# A helical minibinder against an SCP2 domain-containing protein

The binder covered a surface made of short helical stretches and adjoining loops on an SCP2 domain-containing protein from Akanthomyces muscarius. This surface mixed methionines with polar and basic side chains. All structures and binding outcomes described here came from computational prediction, and none was measured.

Target sequence: MSSQNTDQADSSQALKCVESRLANEEDRTALISRINAVIAFNIGSESWSVDLKQTGTISKPASESRDMTITVSDEDFMKIHNKKLNAQMAGMQGKLKFDPKDMGLLHKVAYLW

Starting binder, 63 residues: SKKREEIKELEKELEESVGEFLESVEEEEEELSEKDFKNVDKFIEFYEKYYGREIVKVLKEEN

Predicted structure:
Amino acid sequence: MSSQNTDQADSSQALKCVESRLANEEDRTALISRINAVIAFNIGSESWSVDLKQTGTISKPASESRDMTITVSDEDFMKIHNKKLNAQMAGMQGKLKFDPKDMGLLHKVAYLW
Amino acid sequence: SKKREEIKELEKELEESVGEFLESVEEEEEELSEKDFKNVDKFIEFYEKYYGREIVKVLKEEN
């Protein structure tokens, strides 16, 4: 049973979902193996990154050493997480923004959602 | 050769990525606008450009 909130900072649901995935050692190890990249997220007014290359940890503020930056609303992230929006479709529609140079990595980041 | 194998893996990833994307387009076809359909080809081009650059990198690493 978790304790009461010890941090009053408002966290997006996306951040909480990623934190939950990283709390599981098997998930964390698999994500590092499959993605092998540092992904920075700009979600609403929040920025953070997840190191899926080596440490399996989240950095707030986002790491300067990132391989990819994804900009998406918390609502759209959660739709993708809940399988109500396909990430590639979101990218095509402009709801999820990223540098097209990183297109192949976008496919692999799907393991994170 | 190793270069040939690496290129084949990249081509396989391209086919898989485009295939999965096209399956998503087909699944949501009736909900897509004409603008969305015009973007399908652009999105496929992004996959092709990405993997094309990766293949070129493999060829240039012959060193």

The binder presented two helices joined by a loop. Its F21, L32, V40 and F43 lay against the target's M89 and M92, while F46, Y47 and Y50 covered the target's stretch from P100 to G104. Each mutant was built from and compared with the reference, meaning the best design up to that point. All mutations were in the binder.

## Around the target's N86 and Q88

The first mutant combined S to I at position 24, E to R at position 28, Y to M at position 47 and R to E at position 53. Its predicted affinity fell relative to the reference. In the starting design, binder S24 on helix 1 had hydrogen-bonded to target N86, and Y47 on helix 2 to target Q88. Neither replacement could make such a bond, and the other two mutations reversed charges at the fringe of the interface. The mutant could not be placed reliably on the target, and no single cause could be assigned.

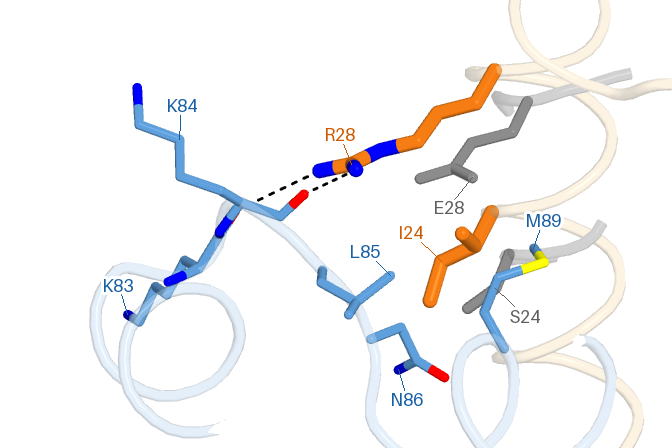
S to I at position 24 and E to R at position 28 near target N86 and M89, with old side chains gray, new ones orange and target residues blue. Only one of the repeated predictions is pictured each time, with dashes for its possible hydrogen bonds; the text goes by what most predictions agree on, which may be fewer bonds.

Next came Y to N at position 47 alone: predicted binding went up by a large margin. Like the tyrosine, N47 hydrogen-bonded to target Q88 and rested against M103. On helix 1, binder S17 gained a hydrogen bond to Q88, and F21 and V25 reached target M89. The compact amide may have let the binder settle more closely while preserving the polar contact. This mutant became the reference.

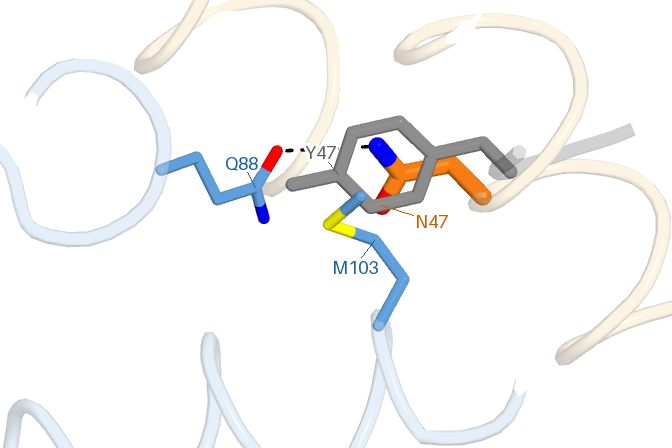
Y to N at position 47, with target Q88 and M103.

## The flanks, near the target's G104 and H107

The following mutant carried L to W at position 32, D to Q at position 36, N to P at position 39 and Y to S at position 50. Binding-wise, it was predicted to be severely impaired. Binder L32 in the loop had touched target M89 and M92, N39 had touched M92, and Y50 had covered D102, G104 and L105. No dependable complex emerged. A bulky tryptophan, a proline within helix 2 and the loss of the ring at position 50 were all plausible causes.

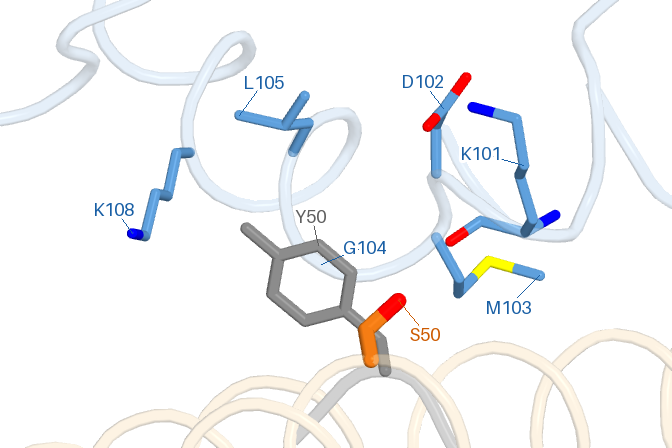
Y to S at position 50, overlaid on the reference pose, with target D102, G104 and L105.

E to G at position 16 with Y to A at position 50 seemed highly unfavorable to modelled binding. Binder E16 had only grazed target H107, but glycine tends to destabilize helices. Alanine could not cover target G104 and L105 as Y50 had. The binding mode became uncertain, and either mutation could have been responsible.

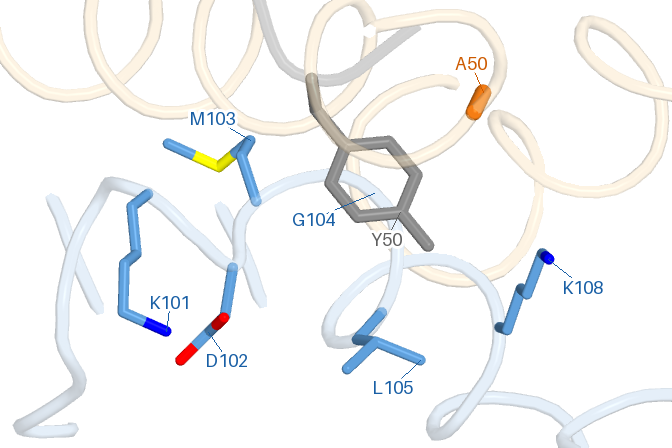
Y to A at position 50, superimposed on the reference pose, beside target G104 and L105.

For the mutant with E to T at position 20, predicted affinity fell sharply. Binder E20 on helix 1 had brushed target N86 and H107, whereas T20 brushed only N86. So small a change in contacts did not explain the drop. Threonine's weaker helix preference, or the loss of negative charge near a basic surface, may have contributed.

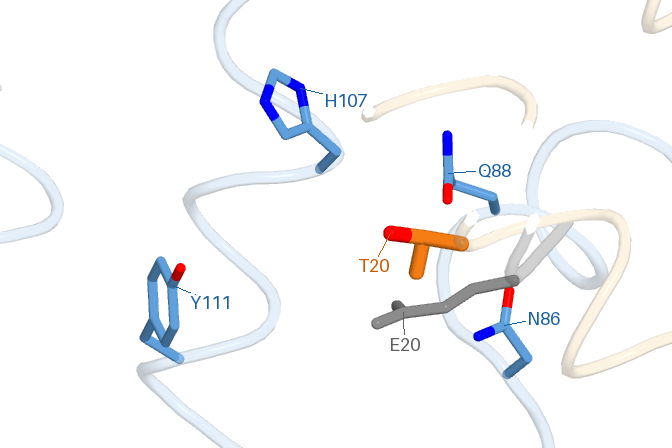
E to T at position 20, with target N86, Q88, H107 and Y111.

## Helix 2 over the target's M92 and M103

E to D at position 13 with F to V at position 43: predicted binding went up against the reference. Binder F43 had spread across target Q88, G91, M92, F98 and M103, while the smaller V43 concentrated on the two methionines. Binder position 13 exchanged faint contact with target H107 and K108 for a salt bridge to R34, which E16 also reached. Binder Y51 gained a hydrogen bond to the backbone of target G104, although S24, L32 and N47 lost some packing.

The smaller side chain may have allowed the helices to reseat, but the two mutations were not tested separately. Both were carried forward.

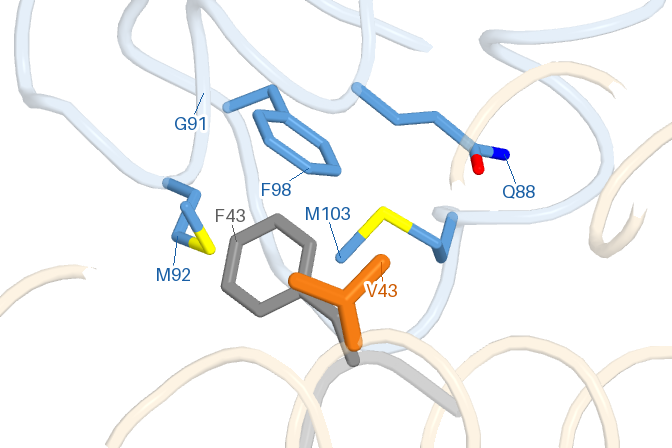
F to V at position 43, among target Q88, G91, M92, F98 and M103.

Binding-wise, the mutant with V to L at position 43 and Y to N at position 50 was predicted to be greatly impaired. Binder V43 had sat against target M92 and M103, and Y50 against G104 and L105. The mutations added bulk at the center and removed a ring from the edge, and the mutant found no well-defined position on the target.

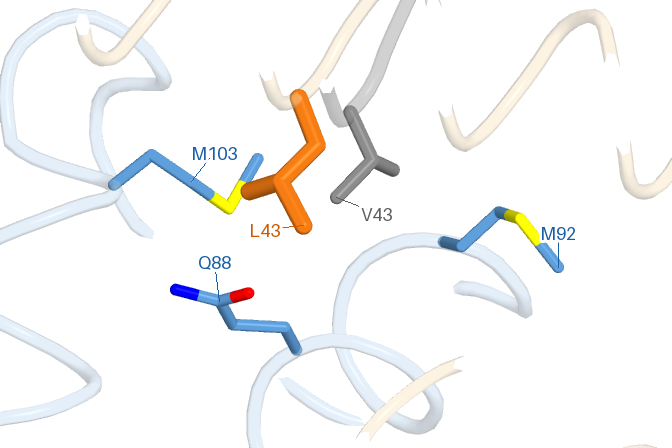
V to L at position 43, overlaid on the reference pose, with target Q88, M92 and M103.

Another mutant combined D to E at position 13, F to Y at position 46, N to Y at position 47 and E to S at position 61. The set appeared strongly unfavorable to computed binding, and no reliable complex formed. Binder D13 had paired with target R34, F46 had lain against P100 and M103, and E61 had made no lasting contact. The return of tyrosine beside target Q88 was the likeliest cause, given the earlier single mutation at position 47.

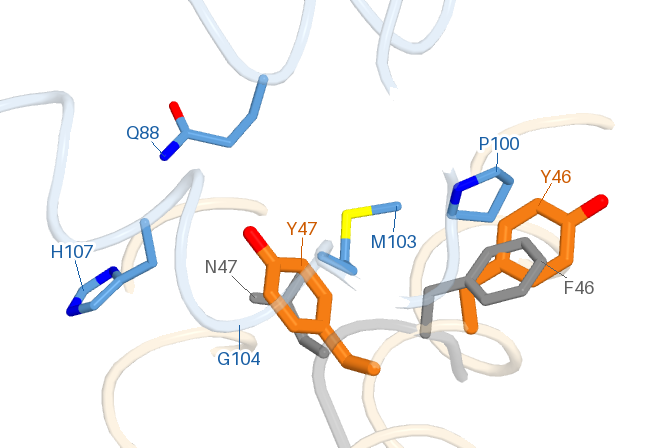
N to Y at position 47 and F to Y at position 46, near target Q88, P100 and M103.

## The target's stretch from P100 to G104

For the mutant with E to D at position 9, V to L at position 25, Y to R at position 50 and Y to W at position 51, predicted affinity dropped steeply. Binder E9 had formed a salt bridge with target R34, V25 had touched M89, and both tyrosines had lain against G104. Arginine brought positive charge toward a lysine-bearing surface, and tryptophan may have been too large. With the binder's placement unresolved, these remained guesses.

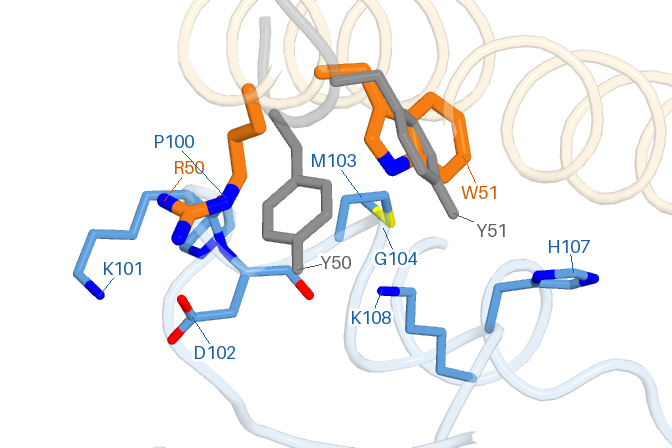
Y to R at position 50 and Y to W at position 51, superimposed on the reference pose, near target K101, G104 and K108.

S to A at position 24, E to H at position 28, F to Y at position 46 and Y to F at position 51, made together: predicted binding went up. Binder A24 stayed against target N86, Y46 against P100 and M103, and F51 against G104, while H28 made no lasting contact. The hydrogen bond from position 51 disappeared, as did the salt bridges from binder D13 and E16 to target R34, so these appeared dispensable.

The contacts did not account for the gain, though alanine may have steadied helix 1. All four mutations entered the reference.

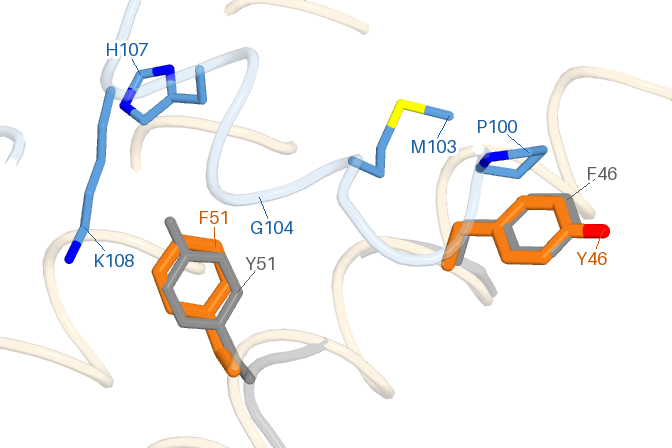
F to Y at position 46 and Y to F at position 51, with target P100, M103 and G104.

The next mutant had E to R at position 5, S to A at position 17, E to D at position 20 and Y to L at position 46. Binding-wise, it was predicted to be heavily impaired, with no trustworthy pose. Binder E5 had made no steady contact, and E20 only marginal ones. The clearer losses were the S17 hydroxyl, which had bonded to target Q88, and the Y46 ring over P100 and M103.

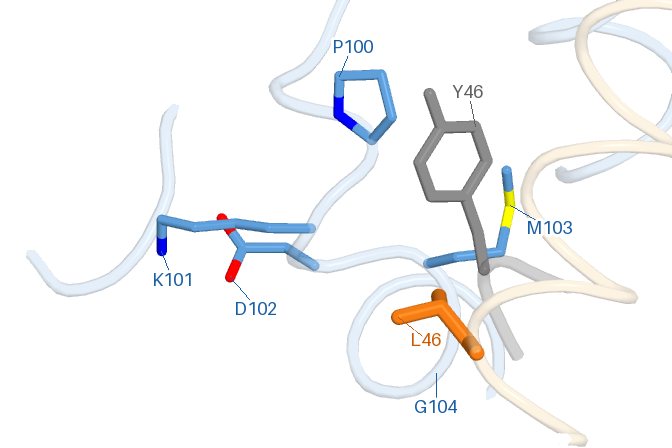
Y to L at position 46 in the four-mutation design, overlaid on the reference pose, with target P100 and M103.

S to A at position 17 with Y to L at position 46 seemed very unfavorable to predicted binding. Again the binder could not be placed with confidence. Removing its hydroxyl near target Q88 and its ring near P100 was therefore enough, without the mutations at positions 5 and 20.

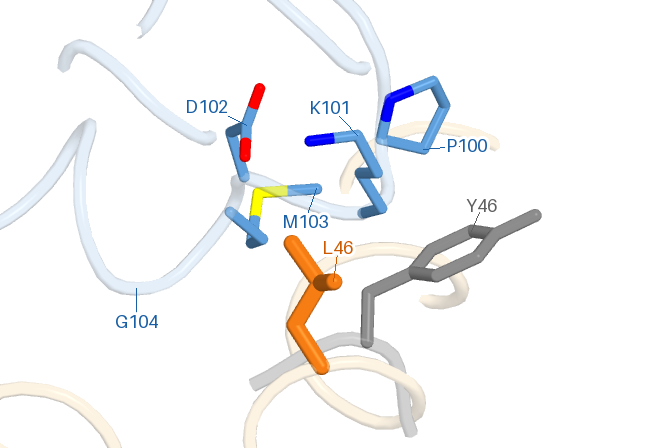
Y to L at position 46, from the mutant also altered at position 17, shown on the reference pose with target P100 to G104.

For the mutant with E to R at position 5 and Y to L at position 46, predicted affinity fell a long way. The complex was poorly defined even though binder S17 was intact. Since E5 had no stable partner on the target, suspicion fell on the lost ring at position 46.

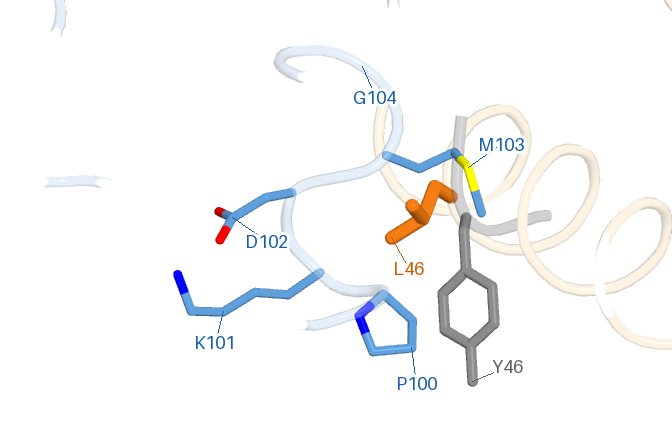
Y to L at position 46, from the mutant also altered at position 5, shown on the reference pose with target P100 to G104.

E to V at position 20, V to Q at position 43, Y to F at position 46 and R to M at position 53, in combination: predicted binding went down. The binder shifted on the target. Its Q43 hydrogen-bonded to the backbone of target G91 and touched P100, giving up the valine's contacts with Q88, M92 and M103. Binder F46 kept only P100, and M53 lost the arginine's bond to the backbone of target K101.

On helix 1, V20 met target H107 and F21, A24 and V25 found new partners, but S17 lost both Q88 and H107. A polar side chain between the methionines may have driven the shift, though it was not tested alone.

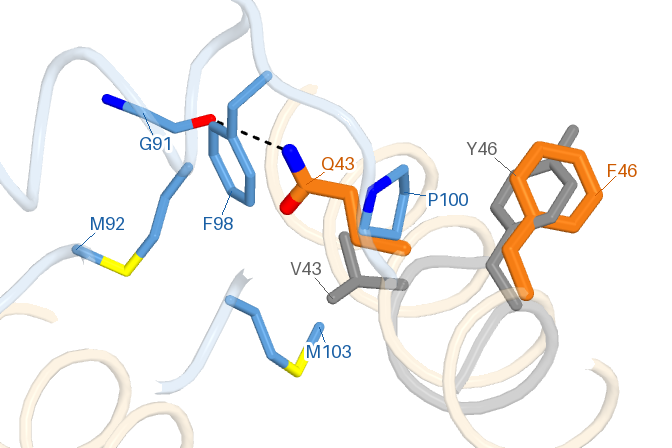
V to Q at position 43 and Y to F at position 46, with the old binder overlaid on the new pose, near target G91, M92, P100 and M103.

Binding-wise, the mutant with only Y to L at position 46 was predicted to be severely impaired. It too lacked a reliable pose, so this mutation sufficed to explain the poor results of the three earlier mutants containing it. Both phenylalanine and tyrosine had been accommodated against target P100 and M103. Flat aromatic rings often stack well on proline, and branched leucine probably could not supply that face.

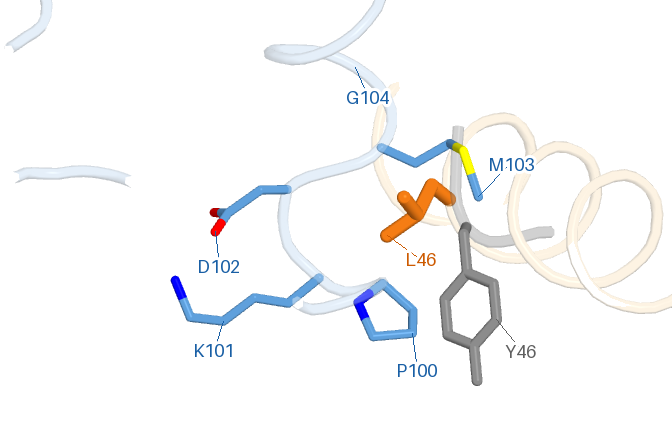
Y to L at position 46 alone, superimposed on the reference pose, with target P100 and M103.

## Binder side chains facing the target's Q88

V to L at position 43, on its own, appeared unfavorable to modelled binding. Binder L43 kept target M92 and M103 but lost Q88. Binder F21 and N47 gained contact with M103, and Y46 with K101, yet these additions brought no benefit. Together with the earlier move away from phenylalanine, this suggested a site best suited to a small hydrophobic residue.

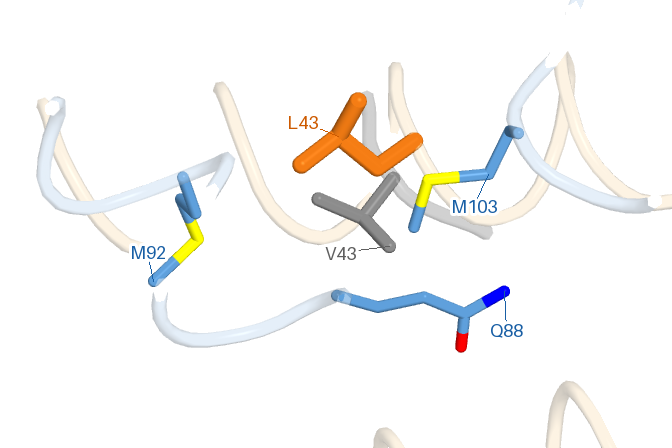
V to L at position 43, with target Q88, M92 and M103.

For the mutant with S to A at position 17, predicted affinity stayed about level. Binder A17 still touched target H107 but could not hydrogen-bond to Q88, and V25 lost contact with M89. The hydroxyl thus seemed optional, perhaps because N47 could still bond to Q88. The reference was left unchanged.

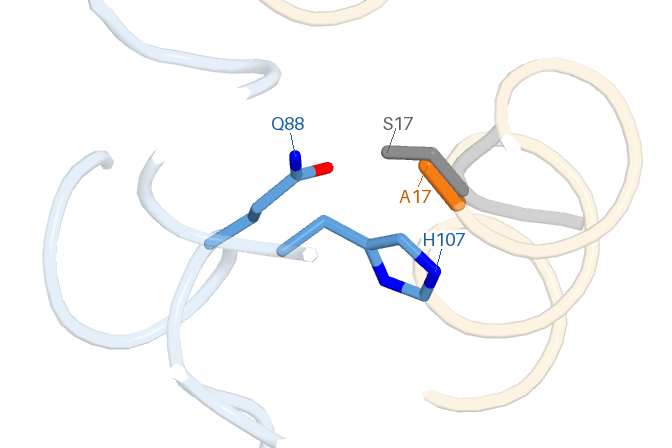
S to A at position 17, with target Q88 and H107.

## What this target wants from a binder

The best design carried E to D at position 13, S to A at 24, E to H at 28, F to V at 43, F to Y at 46, N in place of Y at 47, and Y to F at 51. It was predicted to bind far better than the starting design, with a confidently modelled interface.

Final binder: SKKREEIKELEKDLEESVGEFLEAVEEHEEELSEKDFKNVDKVIEYNEKYFGREIVKVLKEEN

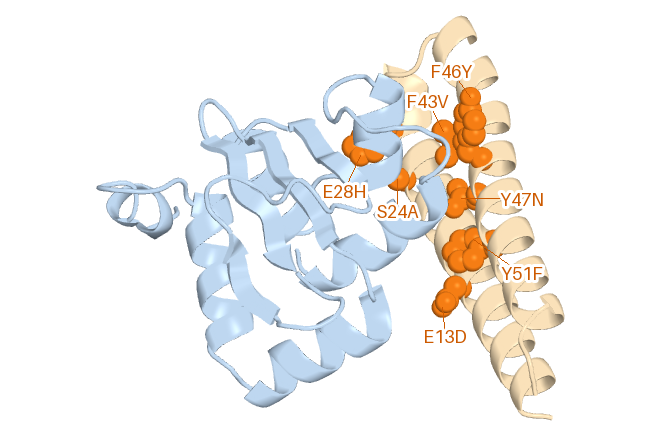
The whole final complex, with the target pale blue, the binder pale orange and side chains that differ from the start shown as orange spheres.

The predictions favored a largely hydrophobic center over target M89, M92 and M103, supplied by binder F21, V25, L32, V40 and V43, with N39 alongside. Position 43 did best with valine, and leucine was worse. The clearest preferences were a small amide at binder position 47, bonded to target Q88, and an aromatic ring at position 46, over target P100 and M103.

At the edges, the favored design laid binder Y50 and F51 over target G104 and bonded R53 to the backbone of K101. Every mutant lacking Y50 fared much worse, although each had other mutations too. Small residues suited binder positions 17 and 24, facing target H107 and N86, while the S17 hydrogen bond and the salt bridges to target R34 seemed expendable.

The predictions argued against tyrosine at binder position 47, leucine at 43 or 46 and threonine at 20, and more tentatively against a polar residue at 43.